User: How does this antibody Fv sit on its target, a DUF2620 family protein from Faecalibaculum rodentium?

Target: MSFVAYQENENAALIEQYGNGQVEVKVMGDLQAAMALKNGEADYYFGSCQTGAGGALSMAIALNGMSKCIPVAMVGKVLDDAEIAQAIAEGKTAFGFVPESAASVIPVIMNELLK

Starting design: VH: QVQLVQSGAEVKKPGSSVKVSCKASGGSLSSHFISWVRQAPGQGLEWMGWIHPIIGVTNYAQKFQGRVIITADESSNTAYMELNSLKSEDTAVYYCAKELLKVDYDSGNHIVLFLDIWGQGTMVTVSS VL: DIVLTQTPLSLPVSLGDQASISCRSSQSLLDSDGNTYLHWYLQKPGQSPKLLIYKVSNRASGVPDRFSGSGSGTDFTLKISRVEAEDLGVYFCSQHNADAEVTFGAGTKLELK

Predicted starting complex, target first:
Amino acid sequence: MSFVAYQENENAALIEQYGNGQVEVKVMGDLQAAMALKNGEADYYFGSCQTGAGGALSMAIALNGMSKCIPVAMVGKVLDDAEIAQAIAEGKTAFGFVPESAASVIPVIMNELLK
Amino acid sequence: QVQLVQSGAEVKKPGSSVKVSCKASGGSLSSHFISWVRQAPGQGLEWMGWIHPIIGVTNYAQKFQGRVIITADESSNTAYMELNSLKSEDTAVYYCAKELLKVDYDSGNHIVLFLDIWGQGTMVTVSS
Amino acid sequence: DIVLTQTPLSLPVSLGDQASISCRSSQSLLDSDGNTYLHWYLQKPGQSPKLLIYKVSNRASGVPDRFSGSGSGTDFTLKISRVEAEDLGVYFCSQHNADAEVTFGAGTKLELK
Repeated sequence: MSFVAYQENENAALIEQYGNGQVEVKVMGDLQAAMALKNGEADYYFGSCQTGAGGALSMAIALNGMSKCIPVAMVGKVLDDAEIAQAIAEGKTAFGFVPESAASVIPVIMNELLK
Repeated sequence: QVQLVQSGAEVKKPGSSVKVSCKASGGSLSSHFISWVRQAPGQGLEWMGWIHPIIGVTNYAQKFQGRVIITADESSNTAYMELNSLKSEDTAVYYCAKELLKVDYDSGNHIVLFLDIWGQGTMVTVSS
Repeated sequence: DIVLTQTPLSLPVSLGDQASISCRSSQSLLDSDGNTYLHWYLQKPGQSPKLLIYKVSNRASGVPDRFSGSGSGTDFTLKISRVEAEDLGVYFCSQHNADAEVTFGAGTKLELK
């Protein structure tokens, strides 16, 4: 599986750590990452910004549709494990989060994606 | 506090084109979509399309595909809608509207888009 | 292509009346994520539209609780429990899916008898 992490080397390291040797991770800008997801060059998109939503996901929404995108961790709400699993079951492929939640949500997302 | 200010009213002849501008003030056009919606006199709202103003990606309503061109110029903080091959049926008020991305915490953080901030409207009259 | 059909197109009322406006979709608006992206806007005379209800039943900020929305699938209703003068105008239902065309109903004009 091929993953892209928008603009954060620390996020790529977490994705690789929980990738179980099964994933390739690339760090890109948001437009390039959203295009990679659109073109099938990447299977999943991880983005972070101060809100966990608009800045992280704006271009993923524009190119892939809002039905593929989910903010898993925002200042006002961090999804629990069951909610993340449900989002993945619904076909979400682009995940947004605040940077301070990366260490808590990336492992849950990766565990669910690699089942 | 973002406001959208549109260009002034226009009178056009059939077969010509019109280009309406929509300038954001009090903030940038941002990374959210700008939609164009028209309203013929005494009639309902008709969505024409949207643009992502930073990257220029567009989506047009099927009815207007081939006749409408939506553009944005980030450096001037302005979006544009051009409608070609005008007919009398195109007489309407044309609105730009900024989409708000809302996250619905009660639905497990699903994204909702709706038209939040609207320009004042631009009357375009097509008559011979 | 989704078509939204509103009834009635004109709704004359007296102040204090209950009002009910129907919006029917040509196909189900239930998305694969379990949400229904059906919204209501109010356009008061001489003004641009303002959001009233989002996702069938959620009131936008500042909208009085005399407004309520309901429905599912293809059939949706906006109710006003007690019409006030500030409620007069044209009501539009809308579906808004980022993957698909935004659609508006033709509108229902709420007006005094």

Advisor: Every structure and outcome here is a computed prediction, not a measurement. H: and L: mark the antibody's heavy and light chains, each numbered sequentially, and unprefixed residues are the target's.

H:Phe33 and CDR-H2 cover the helical patch from Ser58 to Leu63, where H:His52 hydrogen-bonds to Ser58. CDR-H3 stretches across Met66, Pro71 and the loop around Lys77. L:Tyr37 also meets Met66, and L:Asp33 forms a salt bridge with Lys92.

User: What does H:S31N + H:N109V do?

Advisor: This candidate is predicted to bind much worse. H:Ser31 only grazes Gly54 and Ser58, whereas H:Asn109 hydrogen-bonds to the backbone of Pro71 and Lys77. Valine's side chain cannot make those bonds, a plausible cost, but no reliable pose emerges to confirm it.

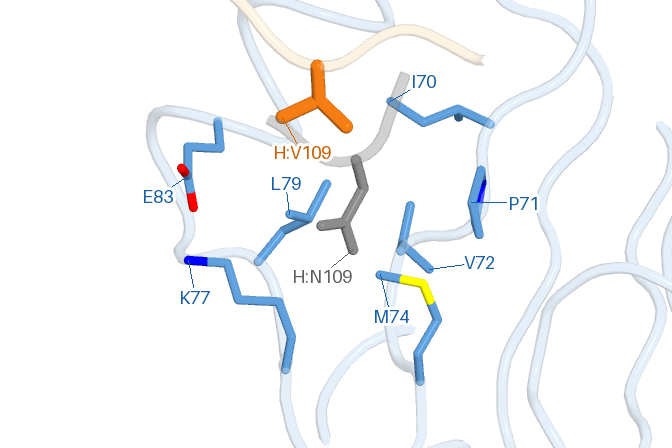
H:N109V near Pro71, Lys77 and Leu79, with the old side chain gray, the new one orange and target residues blue. In every panel, a dashed line is a polar contact in that particular model; only those that persist from model to model count as bonds in the text.

User: And H:N109I + L:A98V?

Advisor: Predicted affinity decreases sharply, and the pose is uncertain. Isoleucine also lacks the amide of H:Asn109, so the same explanation may apply. A contribution from replacing L:Ala98, at the edge of Met66, cannot be excluded.

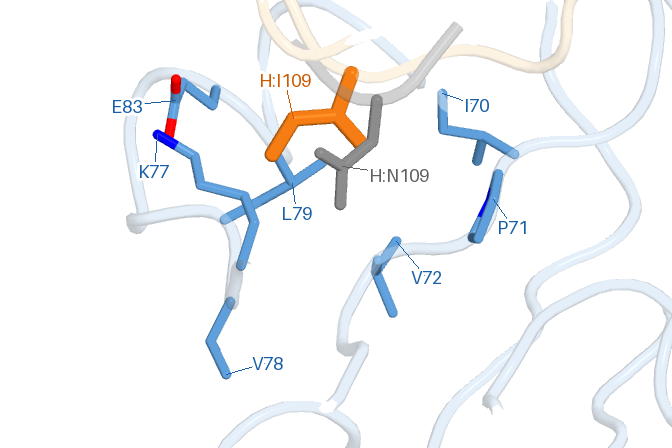
H:N109I, overlaid on the earlier pose, near Pro71, Lys77 and Leu79.

User: What about H:F114Y + L:A100S?

Advisor: The predicted effect is positive, and this becomes the running best. Each mutation adds a hydroxyl, in CDR-H3 and CDR-L3 respectively. Neither position touches the target steadily before or after, so contacts do not explain the gain.

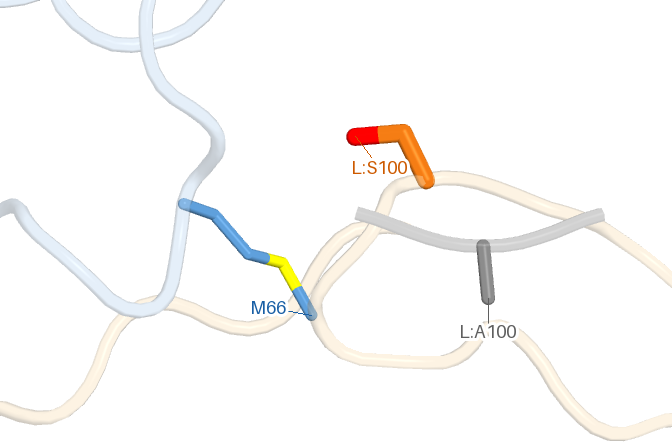
L:A100S near Met66, with the old binder overlaid on the new pose.

User: How does L:D33E + L:V102T compare with that?

Advisor: It is predicted to bind better, so both mutations join the running best. In CDR-L1, the longer L:Glu33 keeps the Lys92 salt bridge and now lies against Glu90, despite their like charges. Position L:102 has no steady contact either way, but L:Asp99 gains a hydrogen bond to Ser67. The added contacts may help, though neither mutation can be credited alone.

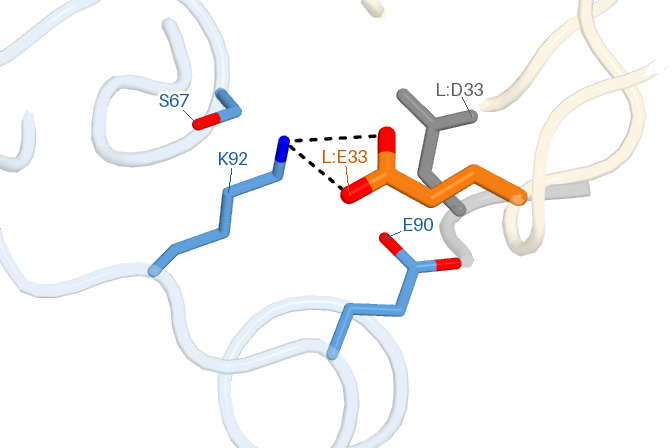
L:D33E with Ser67, Glu90 and Lys92.

User: What happens with H:I55N + H:L113Y?

Advisor: The predicted effect is strongly negative, with no dependable pose. In the running best, H:Ile55 nestles against Leu31, Met59 and Leu63, and H:Leu113 against Met66. A polar asparagine probably suits that greasy patch poorly, and tyrosine may crowd Met66.

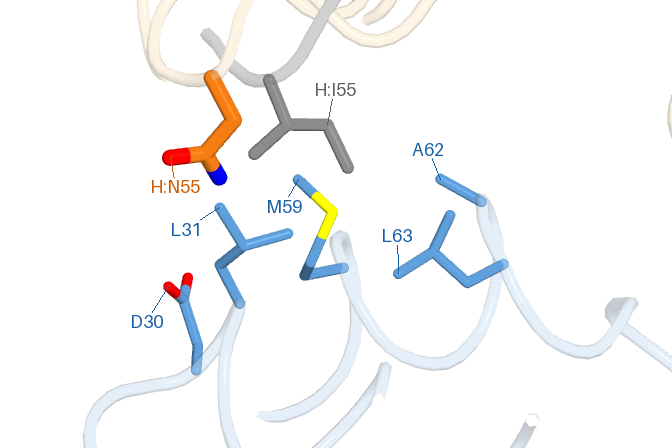
H:I55N beside Leu31, Met59 and Leu63.

User: And H:I111M + L:Y37V?

Advisor: Predicted affinity decreases greatly. H:Met111 keeps the isoleucine's contacts with Ile61, Met66, Cys69 and Pro71 and also reaches Leu57, but the short L:Val37 loses Met66. Elsewhere, H:Leu101 gains Ala53 and H:Asn109 packs against Pro71, while H:Asn109 lets go of Lys77 and H:Tyr105 of Gly76. The losses at Met66 and along that loop seem to outweigh the new packing.

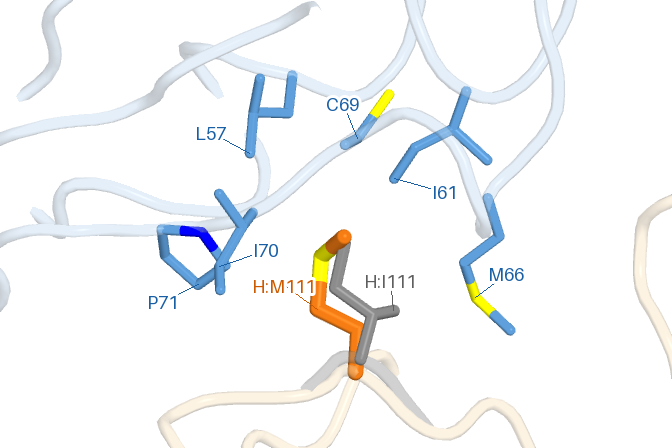
H:I111M among Leu57, Ile61, Met66, Cys69 and Pro71.

User: What about H:I111W + L:Y37M at the same positions?

Advisor: This pair is predicted to bind far worse than the running best, and its placement is unresolved. Tryptophan may be too bulky for the hydrophobic site H:Ile111 occupies, while methionine removes the L:Tyr37 ring from Met66. Either could be responsible.

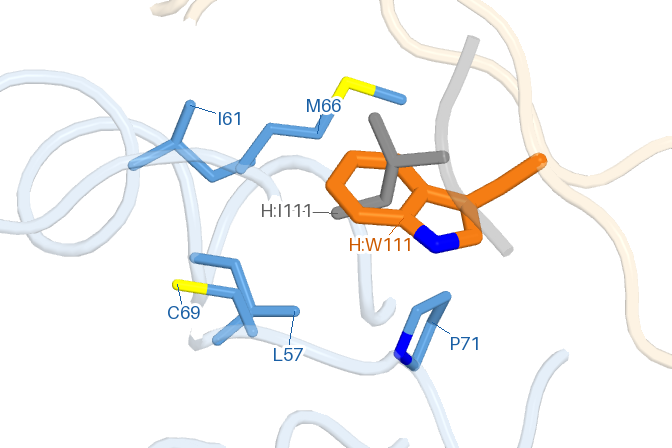
H:I111W with Ile61, Met66, Cys69 and Pro71.

User: How does H:H52Y + H:I55N fare?

Advisor: The predicted effect is large and negative, without a trustworthy pose. H:His52 bonds to Ser58 while resting on Met59 and Ala62, an arrangement the longer tyrosine may not reproduce. Asparagine again replaces the nonpolar H:Ile55, so the histidine's own importance stays unclear.

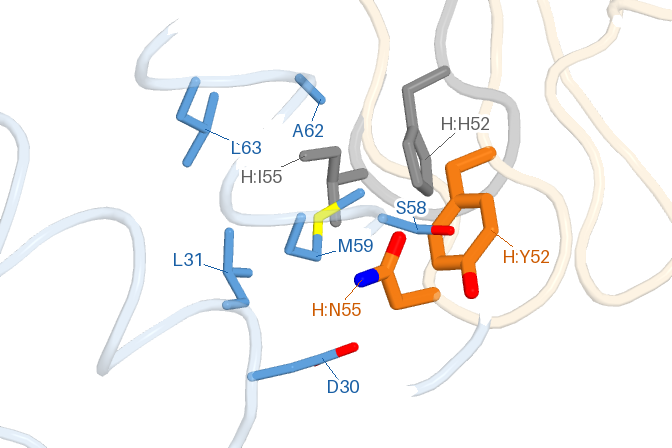
H:H52Y + H:I55N near Leu31, Ser58, Met59, Ala62 and Leu63.

User: And H:I55L + L:H96V?

Advisor: Predicted affinity decreases steeply, and no convincing pose appears. Leucine keeps H:55 hydrophobic but branches differently, so shape may matter against Leu31, Met59 and Leu63. Alternatively, L:His96, which only brushes Met66, may help support the binding loops.

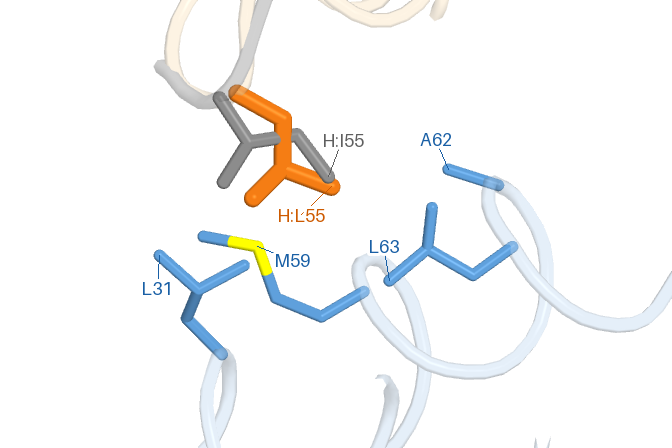
H:I55L beside Leu31, Met59 and Leu63.

User: What comes of H:F33L + L:Y37S?

Advisor: The candidate is predicted to bind much worse. H:Phe33 lies against Ile61 and Ala62, but leucine merely skims Ala62, and L:Ser37 hardly reaches Met66. H:Asn109 gains packing on Pro71, apparently too little to offset removing both rings from the hydrophobic surface.

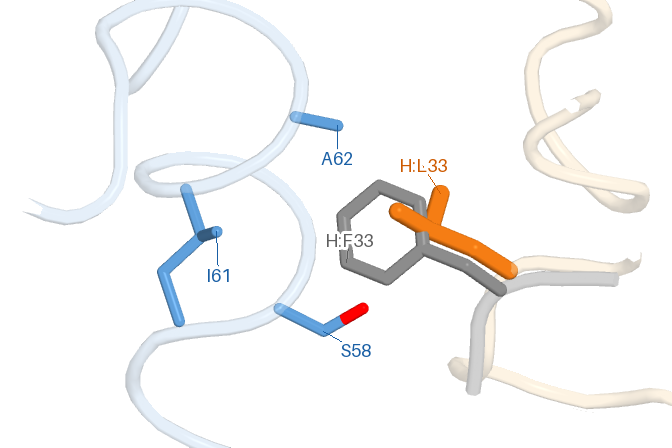
H:F33L near Ser58, Ile61 and Ala62.

User: What about H:S31N + H:G108A?

Advisor: The predicted effect is heavily negative, leaving the pose in doubt. H:Ser31 just grazes Ser58, and H:Gly108 skirts Ile70, Leu79 and Glu83, so these light contacts explain little. Larger side chains may not fit, or CDR-H3 may need glycine's flexibility.

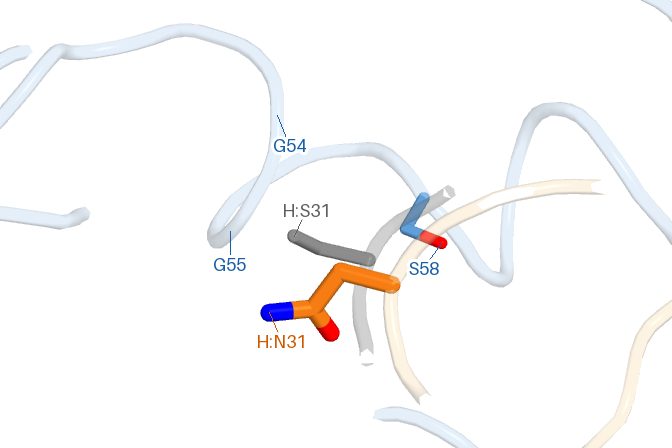
H:S31N near Gly54, Gly55 and Ser58.

User: And H:S31L + H:V103A?

Advisor: Predicted affinity decreases by a wide margin, with no reliable pose. Alanine trims the side chain that H:Val103 sets against Pro71 and Met74, probably sacrificing packing. Leucine also enlarges H:31, as asparagine does, which could be a separate problem.

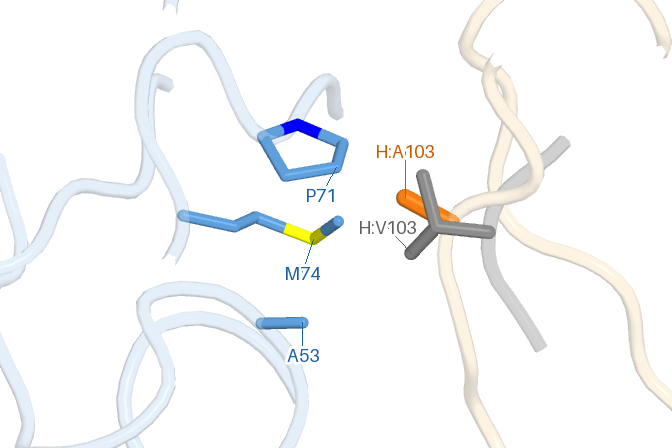
H:V103A near Ala53, Pro71 and Met74.

User: What does H:I55P + H:V103N do?

Advisor: It is predicted to bind far worse, and its position on the target is uncertain. Proline may distort CDR-H2 and cover less of Leu31, Met59 and Leu63, while asparagine brings a polar group to nonpolar Pro71 and Met74.

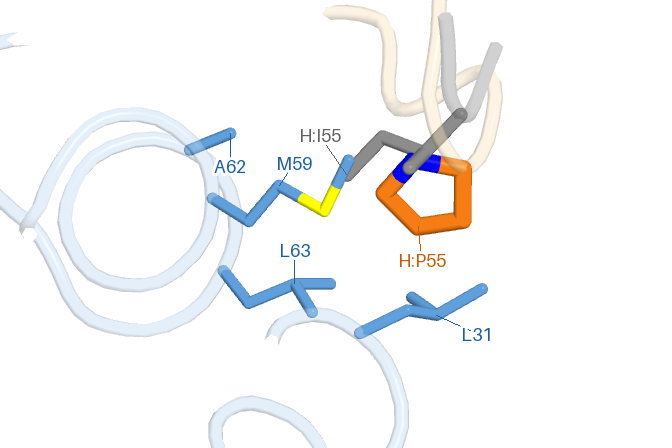
H:I55P, overlaid on the earlier pose, near Leu31, Met59 and Leu63.

User: And H:P53S + L:A98F?

Advisor: Predicted affinity increases, making this the running best. L:Ala98 by now rests on Met66, and phenylalanine extends that contact to Ile61. Position H:53 has no steady target contact as either residue, though nearby H:Val57 gains Ala62. Fuller hydrophobic coverage is a likely reason, but the mutations' shares cannot be separated.

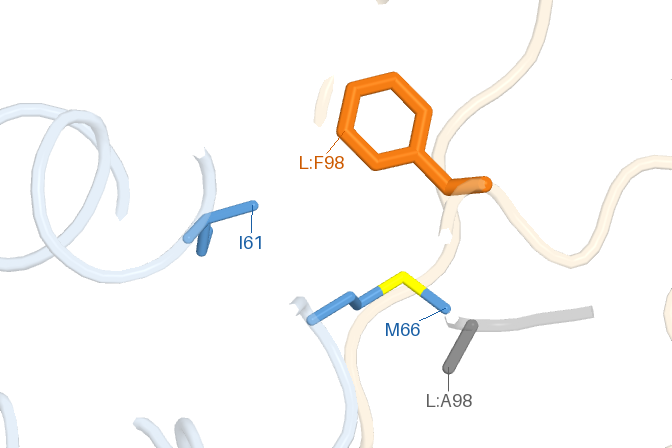
L:A98F with Ile61 and Met66, the old binder overlaid on the new pose.

User: Which design is best overall?

Advisor: The one carrying H:P53S + H:F114Y + L:D33E + L:A98F + L:A100S + L:V102T. It is predicted to bind far better than the start, with a confidently modelled interface.

Final design: VH: QVQLVQSGAEVKKPGSSVKVSCKASGGSLSSHFISWVRQAPGQGLEWMGWIHSIIGVTNYAQKFQGRVIITADESSNTAYMELNSLKSEDTAVYYCAKELLKVDYDSGNHIVLYLDIWGQGTMVTVSS VL: DIVLTQTPLSLPVSLGDQASISCRSSQSLLDSEGNTYLHWYLQKPGQSPKLLIYKVSNRASGVPDRFSGSGSGTDFTLKISRVEAEDLGVYFCSQHNFDSETTFGAGTKLELK

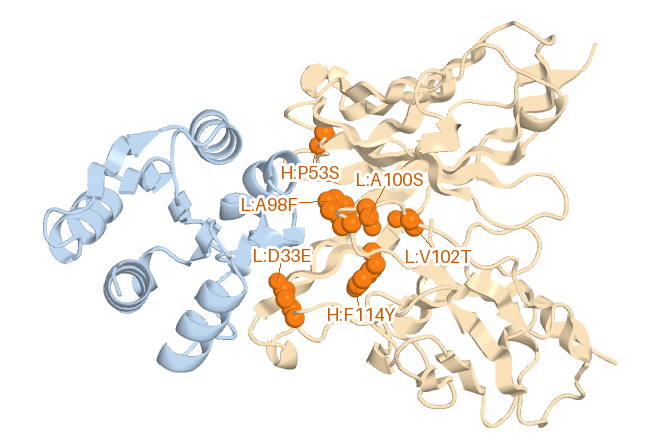
The final complex, with the target pale blue, the binder pale orange and side chains that differ from the start as orange spheres.

User: So what does this target want from a binder?

Advisor: The predictions favor close nonpolar coverage of the surface around Met59, Ile61, Ala62, Leu63 and Met66. That means aromatic rings at H:33, L:37 and L:98, isoleucines at H:55 and H:111, and aliphatic support from H:Ile54, H:Val57 and H:Leu113. H:Val103 and H:Tyr105 extend the coverage to Met74.

Around it, they favor polar partners: H:His52 for Ser58, H:Asn109 for the Pro71 and Lys77 backbone, H:His110 for Glu90, L:Asp99 for Ser67, and an acid at L:33 for Lys92.

They argue against shrinking the contacting rings, replacing the H:Asn109 amide with a hydrocarbon, reshaping H:Ile55 or H:Ile111, making H:Val103 smaller or polar, and enlarging H:Ser31. Because every candidate pairs its mutations, these preferences for single positions remain inferences.